The target is a bacterial protein annotated as a pyruvate/ketoisovalerate oxidoreductase catalytic domain-containing protein, and the sequence used here may be one domain of it. Enzymes of this family break down 2-oxo acids such as pyruvate. The binder is a 65-residue minibinder. Everything said here about structure or binding was computed, not measured in a laboratory.

Target sequence: MNYDILTAGTGGQGVLTTGVFLAKIAILEKKQVTWLPSYGAEKRGGFSFCDVVISDEEIFSPMVETPDSIMVFDQRAYDNYKSKISEKTVVISNSSLTKIDSVCPGKVLEIPASDMAARLKFPRALNIIMTGAFMHASGVLEEKSAYSIIEEMMKGKDEEFLEKNILAYRAGIKAAKEIISGK

Starting binder sequence: EYEQEIIYQDPNVVVIFVRVGDRSVSIVLPSTAEPGERRAFYLGRRRVVFVFEDDEWRIASVEER

In silico complex, binder last:
Amino acid sequence: MNYDILTAGTGGQGVLTTGVFLAKIAILEKKQVTWLPSYGAEKRGGFSFCDVVISDEEIFSPMVETPDSIMVFDQRAYDNYKSKISEKTVVISNSSLTKIDSVCPGKVLEIPASDMAARLKFPRALNIIMTGAFMHASGVLEEKSAYSIIEEMMKGKDEEFLEKNILAYRAGIKAAKEIISGK
Amino acid sequence: EYEQEIIYQDPNVVVIFVRVGDRSVSIVLPSTAEPGERRAFYLGRRRVVFVFEDDEWRIASVEER
């Protein structure tokens, strides 16, 4: 298999971190992966994006031209990258900050991820919620593998912090399930 | 005529920035592997091959097409 992912948003939303998180899951599943980040994204408020290519085979290009999935964290991300969306594209949008055009050709899941993060009182949950929705909607990687990466990343840290990350991930999965099952 | 730099590492993964000419990418590899294990990817017309030796990934070759 080969799967091309574009993530985009604003610095501070966890856009690049999402790319690394997906890459860690892919490595756990023994896939090959490239990560091509935008530079300057560390500045707060700057435009942030990355390309992630996951494959069972040798990767011939790290650049994502026609994504299989796009994860848009805000309106600027959608507006800048909507031309890359085709009928095959799974679009995970943070609907708290993004309105998707009615003419969008992609398979759109509108996840109110910022609102969900606020309800969890865990604003850093945004990228984890978006990742959970992506994992369920794409099926490209095993949902269970992300738990292993979350647990490993939180090793030696506050138990409450681990629980919040797991809850955020599950919330993203549940939101995607409800959208897909109601269609 | 290539550059490489480990930009992130933990017990499970290593992220290596690679530049060849005017193209770059970060490749993500497992932090441990069987000795002699190889991974390859393309960056433009160049095929970059990593090999796992002495508990680390090293570039074994950069081949032009």

The site on the target combines several surfaces. One helix offers Val20, Ala23, Lys24 and Ile27, and another offers Ile149 and Glu152. Between them in character is an exposed strand, Gln32 to Pro37, with Trp35 near its middle. Loops add Tyr39 and the stretch from Glu58 to Pro62. The site is therefore largely nonpolar, with a few charges.

In the starting model, the binder met this site mostly with its strands. Backbone hydrogen bonds joined binder Ser26 to target Trp35, binder Val28 to target Val33, and binder Tyr42 to target Ile59. Salt bridges joined binder Asp10 to target Lys24 and binder Arg47 to target Glu58. In each round below, a set of edits was made to the running best, the best design found so far.

**Round 1: positions 10, 13, 23 and 28**

The edits were serine in place of Asp10, leucine in place of Val13, phenylalanine in place of Arg23 and methionine in place of Val28. What happened to predicted binding was that it went down sharply, so the starting design remained the running best. Asp10 had held target Lys24 by a salt bridge, Val13 had rested on Lys24 and Ile27, and Val28 had sat against Ala23, Ile27 and Val33. The edited complex could not be modelled reliably, so its new contacts are unknown. One likely contributor is that serine carries no charge to pair with Lys24.

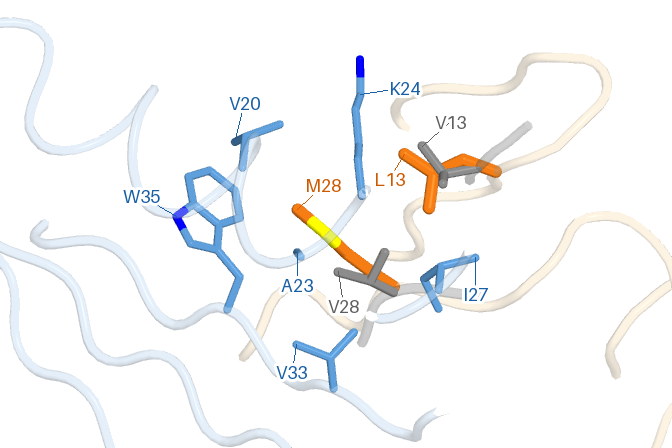
Methionine in place of Val28 and leucine in place of Val13, near target Val20, Ala23, Lys24, Ile27, Val33 and Trp35; old side chains are gray, new ones orange and target residues blue. Throughout, dashed lines are the polar contacts of just the one model drawn; the text counts only contacts that most of the models share.

**Round 2: positions 8, 29 and 41**

This round tried lysine in place of Tyr8, lysine in place of Leu29 and tryptophan in place of Phe41; binding to the target dropped steeply, per model, and the starting design was kept. Tyr8, on the first strand, had hydrogen-bonded to target Lys24 and rested against it. Leu29 had only grazed target Ile27, and Phe41 had only grazed Glu58 and Ile59. No trustworthy arrangement emerged for the new side chains. Lysine at position 8 would probably have set one positive charge near another, that of target Lys24.

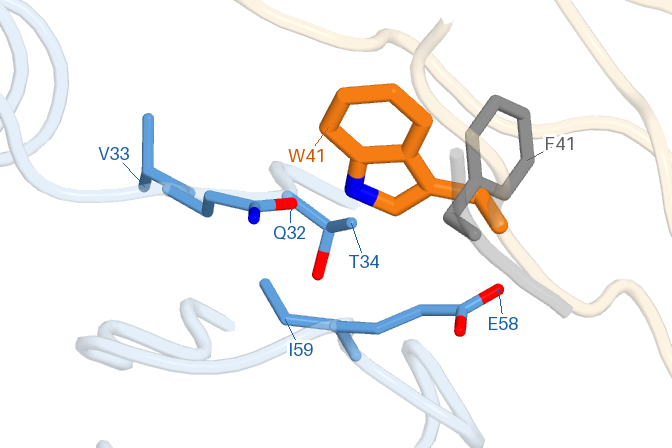
Tryptophan in place of Phe41, near target Gln32, Val33, Thr34, Glu58 and Ile59.

**Round 3: positions 13, 26 and 47**

The edits were tyrosine in place of Val13, tyrosine in place of Ser26 and phenylalanine in place of Arg47. Predicted affinity after them stood far below that of the running best, which was still the starting design. Ser26 had paired with target Trp35 through its backbone and touched its side chain, while Arg47, on the fifth strand, had made a salt bridge with target Glu58. The edited interface was not resolved with any certainty. Phenylalanine has no charge with which to answer Glu58, which may explain part of the loss.

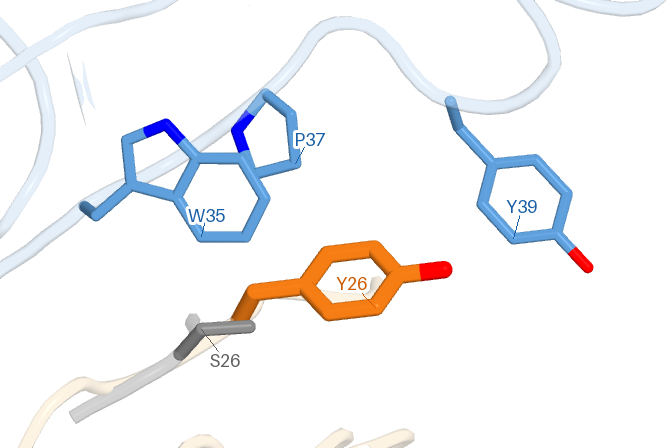
Tyrosine in place of Ser26, near target Trp35, Pro37 and Tyr39.

**Round 4: positions 24, 26 and 46**

The edits were threonine in place of Ser24, asparagine in place of Ser26 and lysine in place of Arg46. Following them, the complex with the target was predicted to be more stable, a plain gain, and all three were carried forward in a new running best. Asn26 kept both the backbone hydrogen bond to target Trp35 and the contact with its side chain. Thr24, like the serine before it, lay only at the edge of target Leu36 and Tyr39, and position 46 had no lasting contact before or after. The contacts therefore do not explain the gain, nor show which edit produced it.

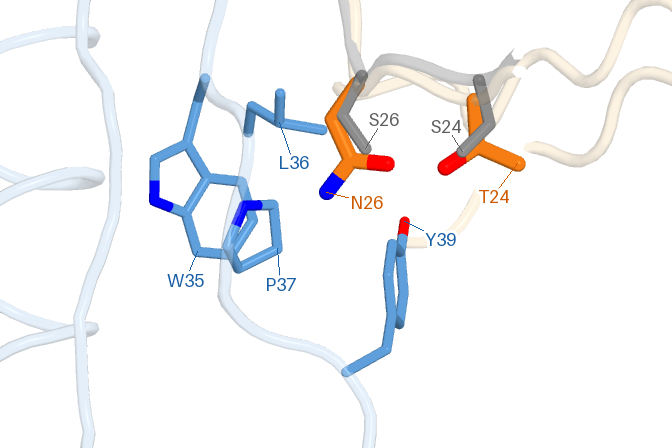
Asparagine in place of Ser26 and threonine in place of Ser24, near target Trp35, Leu36, Pro37 and Tyr39.

**Round 5: positions 26, 41 and 42**

The edits were glycine in place of Asn26, leucine in place of Phe41 and leucine in place of Tyr42. What happened to binding, in the prediction, was that it went down sharply, and the running best was unchanged. Gly26 kept the backbone hydrogen bond to target Trp35 but lost the side-chain contact. Leu42 still rested on target Phe60 but no longer paired with Ile59, while Leu41 made only slight contact with Thr34 and Ile59. Elsewhere, binder Asn12 lost its hydrogen bond to Glu152. Glycine has no side chain to cover Trp35, a probable part of the cost.

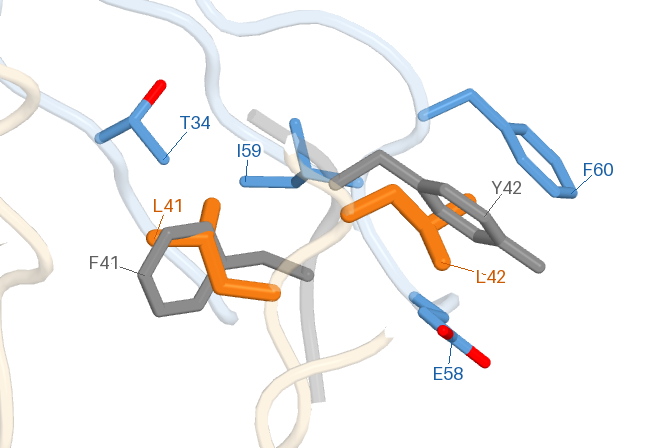
Leucine in place of Tyr42 and leucine in place of Phe41, near target Thr34, Glu58, Ile59 and Phe60.

**Round 6: positions 28, 29, 30 and 47**

This round tried tryptophan in place of Val28, tyrosine in place of Leu29, isoleucine in place of Pro30 and asparagine in place of Arg47; binding dropped steeply, per model, and none was kept. Val28 had filled a space beside target Ala23, Ile27 and Val33 and paired with Val33 through its backbone. Pro30 had rested on target Ile27, and Arg47 had bridged to Glu58. The model gave no reliable view of the replacements. Tryptophan is far bulkier than valine and may not have fitted there.

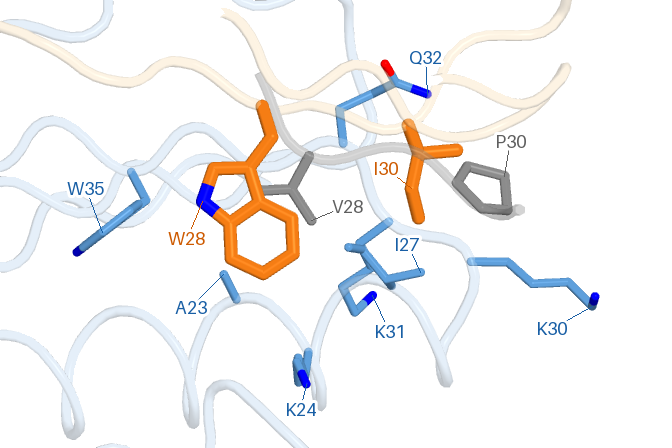
Tryptophan in place of Val28 and isoleucine in place of Pro30, near target Ala23, Lys24, Ile27, Lys30, Lys31, Gln32 and Trp35.

**Round 7: positions 10, 12 and 25**

The edits were asparagine in place of Asp10, aspartate in place of Asn12 and phenylalanine in place of Val25. Predicted affinity after them stood far below that of the running best, which stayed in place. Asp10 had a salt bridge with target Lys24, though it also sat near the like charge of Glu152. Asn12 had hydrogen-bonded to Glu152, and Val25 had nestled against Thr34 and Pro62. The new contacts could not be read. Together, the first two edits moved the negative charge from position 10 to position 12, plausibly a poorer match for Lys24 and Glu152.

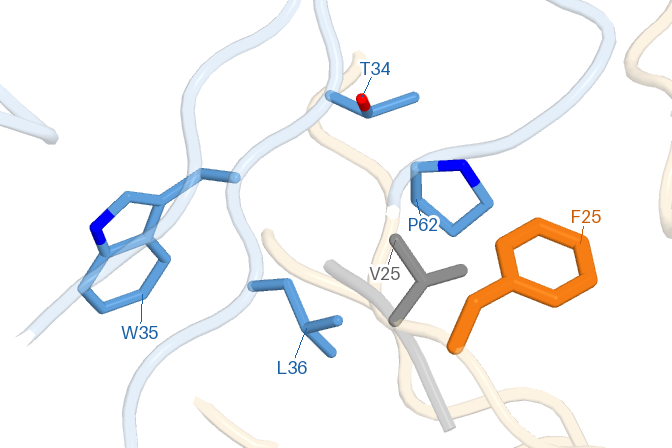
Phenylalanine in place of Val25, near target Thr34, Trp35, Leu36 and Pro62.

**Round 8: positions 24, 26, 28 and 40**

The edits were serine in place of Thr24, serine in place of Asn26, isoleucine in place of Val28 and proline in place of Ala40. Following them, the complex was predicted to be much less stable, and the running best stood. The two serines restored the starting residues. Val28 had touched target Ala23, Ile27 and Val33, and Ala40, on the fourth strand, had lain against Glu58. With no dependable model of the edited complex, the loss cannot be assigned to one edit, though undoing the round 4 changes may account for some of it.

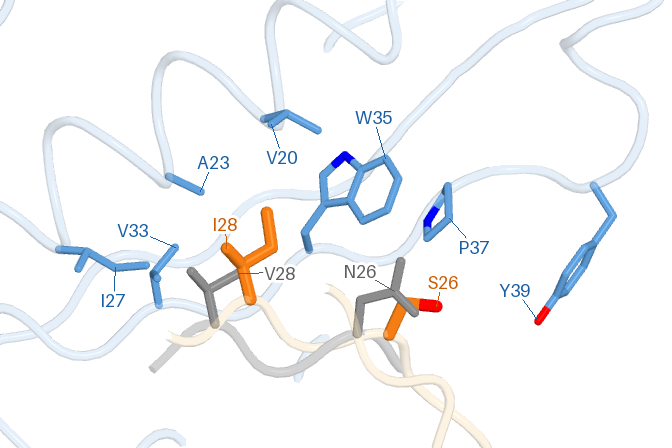
Isoleucine in place of Val28 and serine in place of Asn26, near target Val20, Ala23, Ile27, Val33, Trp35, Pro37 and Tyr39.

**Round 9: positions 26, 27, 29 and 40**

The edits were methionine in place of Asn26, histidine in place of Ile27, tyrosine in place of Leu29 and lysine in place of Ala40. What happened to predicted binding was that it went down sharply, so the running best was retained. Asn26 had engaged target Trp35 through backbone and side chain, whereas binder Ile27 had only skimmed Val33 and Thr34. Ala40 had rested on Glu58, whose charge ought to tolerate a lysine. The replacements could not be placed with confidence, so the cause remains open.

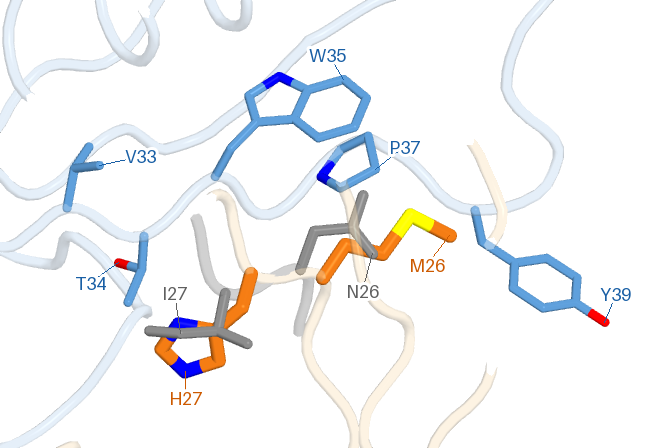
Methionine in place of Asn26 and histidine in place of Ile27, near target Val33, Thr34, Trp35, Pro37 and Tyr39.

**Round 10: positions 13, 16, 17 and 41**

This round tried isoleucine in place of Val13, valine in place of Ile16, histidine in place of Phe17 and leucine in place of Phe41; binding dropped, per model, by a plain margin, and the edits were set aside. Ile13 kept valine's contacts with target Lys24 and Ile27. Position 16 touched nothing steadily either way, and Leu41 grazed Ile59 as Phe41 had. Phe17, however, had rested on Tyr39, and His17 only brushed it. Losing that aromatic contact to a smaller, more polar ring may have contributed.

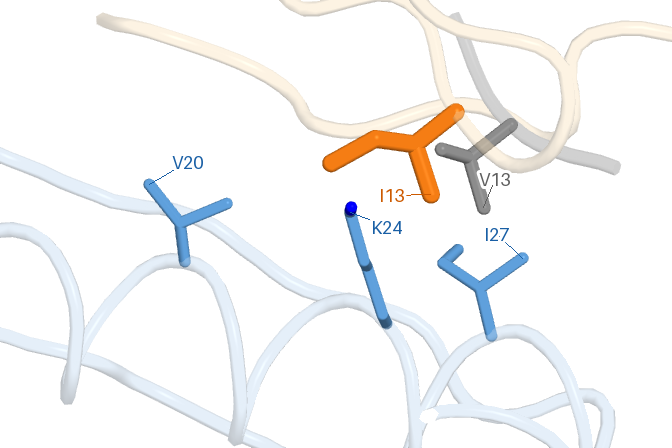
Isoleucine in place of Val13, near target Val20, Lys24 and Ile27.

**Round 11: positions 7, 17, 23 and 42**

The edits were tyrosine in place of Ile7, methionine in place of Phe17, phenylalanine in place of Arg23 and phenylalanine in place of Tyr42. Predicted affinity after them stood far below that of the running best, which carried on unchanged. Tyr7 gained contact with target Trp35, and Phe42 kept the backbone hydrogen bond to Ile59 while touching both Glu58 and Phe60. Against this, Met17 lost Tyr39, and binder Leu43 lost Pro62. These modest losses do not obviously explain so large a fall.

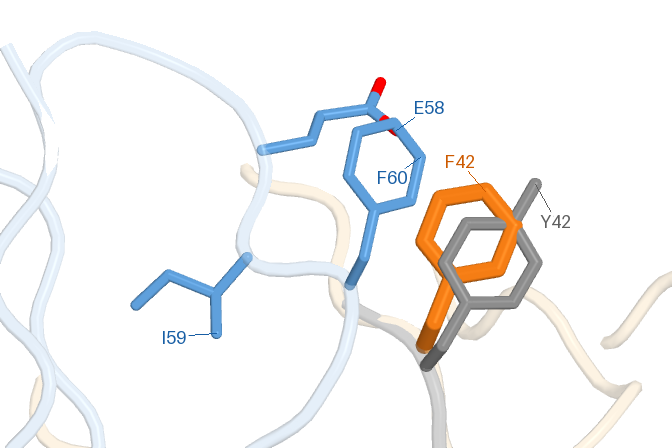
Phenylalanine in place of Tyr42, near target Glu58, Ile59 and Phe60.

**Round 12: positions 5, 17, 24 and 27**

The edits were arginine in place of Glu5, alanine in place of Phe17, serine in place of Thr24 and tyrosine in place of Ile27. Following them, the complex was predicted to be much less stable, and the running best was kept. Arg5, like Glu5, reached no target residue steadily. Ala17 lost the contact with target Tyr39, Ser24 kept only a light touch on Leu36, and Tyr27 gained contact with Thr34. Binder Asn12 also lost its hydrogen bond to Glu152. Alanine is probably too small to replace phenylalanine against Tyr39.

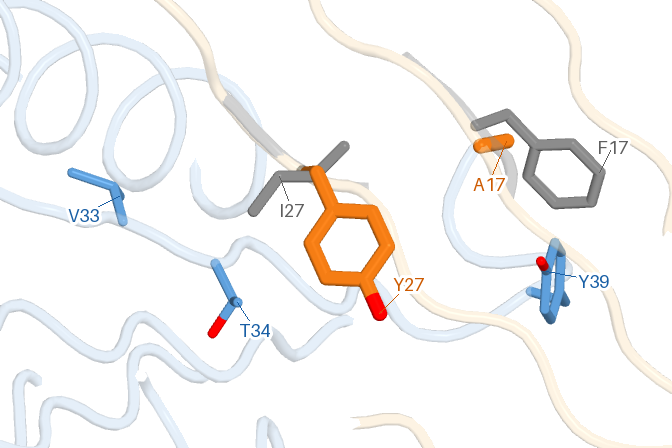
Tyrosine in place of Ile27 and alanine in place of Phe17, near target Val33, Thr34 and Tyr39.

**Round 13: positions 12, 15, 41 and 49**

The edits were valine in place of Asn12, isoleucine in place of Val15, leucine in place of Phe41 and alanine in place of Val49. What happened to binding, in the prediction, was that it went up plainly, and all four were carried forward in a new running best. Asn12 had hydrogen-bonded to target Glu152; Val12 gave that up but rested on Lys24, Ile149 and Glu152. Ile15 stayed against Trp35, Leu41 made light contact with Thr34 and Ile59, and position 49 remained clear of the target. Nonpolar valine probably suits Ile149, though the edits were not tested apart.

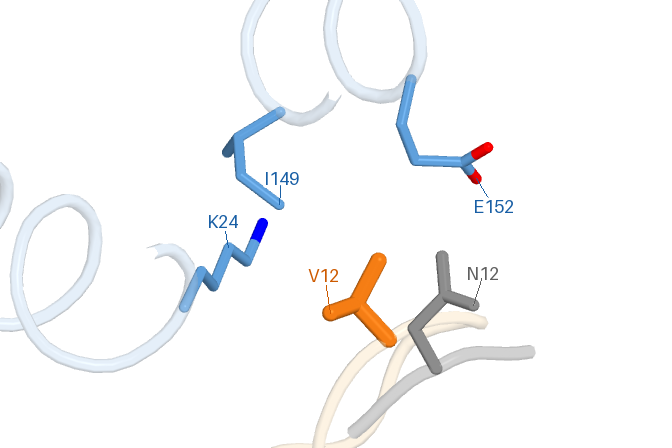
Valine in place of Asn12, near target Lys24, Ile149 and Glu152.

**Round 14: positions 11, 28 and 40**

This round tried lysine in place of Pro11, asparagine in place of Val28 and proline in place of Ala40; binding dropped steeply, per model, and the running best was unchanged. Pro11 had only grazed target Glu152, Ala40 had rested on Glu58, and Val28 had met Ala23, Ile27 and Val33. The edited complex gave no firm contacts to compare. Asparagine is polar, and so probably a poor partner for those three nonpolar residues.

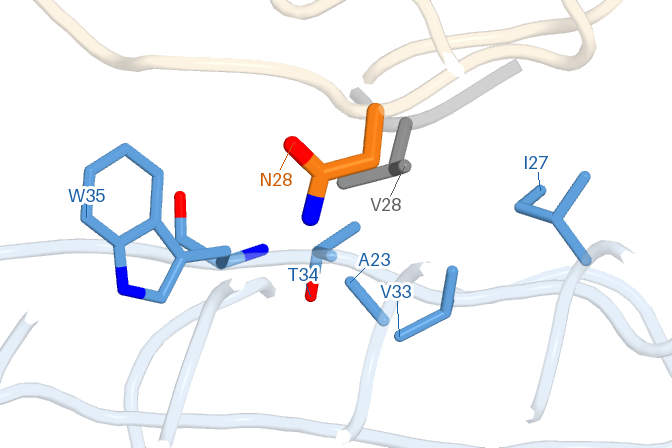
Asparagine in place of Val28, near target Ala23, Ile27, Val33, Thr34 and Trp35.

**Round 15: positions 13, 17 and 27**

The edits were isoleucine in place of Val13, histidine in place of Phe17 and valine in place of Ile27. Predicted affinity after them stood about level with that of the running best, so they were not adopted. Ile13 rested on target Lys24 and Ile27, just as Val13 had. Position 17 had no lasting contact in this background, before or after, and Val27 skimmed target Val33 as the binder's isoleucine had. Such similar contacts fit the nearly unchanged prediction.

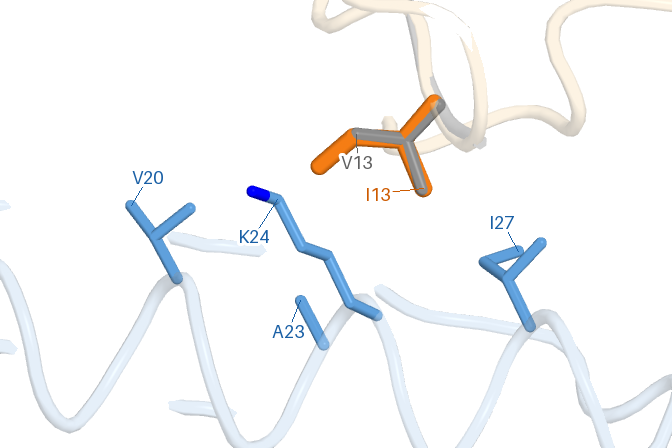
Isoleucine in place of Val13, near target Val20, Ala23, Lys24 and Ile27.

**The final design**

The best design overall was the one from round 13, predicted to bind far better than the start. It carries seven edits: Val12, Ile15, Thr24, Asn26, Leu41, Lys46 and Ala49.

Final binder sequence: EYEQEIIYQDPVVVIIFVRVGDRTVNIVLPSTAEPGERRALYLGRKRVAFVFEDDEWRIASVEER

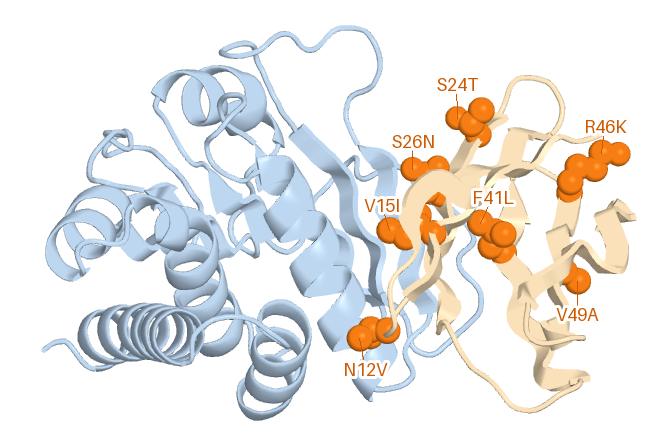
The whole final complex, with the target in pale blue, the binder in pale orange, and the side chains that differ from the start as orange spheres.

**What this target wants from a binder**

The predictions favor a binder that lays strand against strand and covers the nonpolar surface with side chains of modest size. At position 28, valine is the safest choice beside target Ala23, Ile27 and Val33: every set that replaced it, with methionine, tryptophan, isoleucine or asparagine, fared far worse, though always alongside other edits. Position 13, over Lys24 and Ile27, accepts valine, and isoleucine appears tolerable there.

At position 26, facing Trp35, asparagine is favored. It arrived in an improving set, while sets carrying tyrosine, glycine, serine or methionine there did far worse. At position 12, near Ile149 and Glu152, valine came with a gain and aspartate with a large loss, which hints that a small nonpolar side chain suits the spot and a negative charge does not.

Charges seem to matter at two places: a negative one at position 10 for Lys24 and a positive one at position 47 for Glu58. Every set that removed either was predicted to be far worse. Small alanine at position 40 and tyrosine at position 42 also look worth keeping, since no set that changed them improved.

What to avoid, on these predictions, is bulk or polarity at position 28, loss of the paired charges, and many simultaneous changes at the central strands. Because edits were tested in groups, these are leanings rather than rules, and only experiment could show whether the design binds.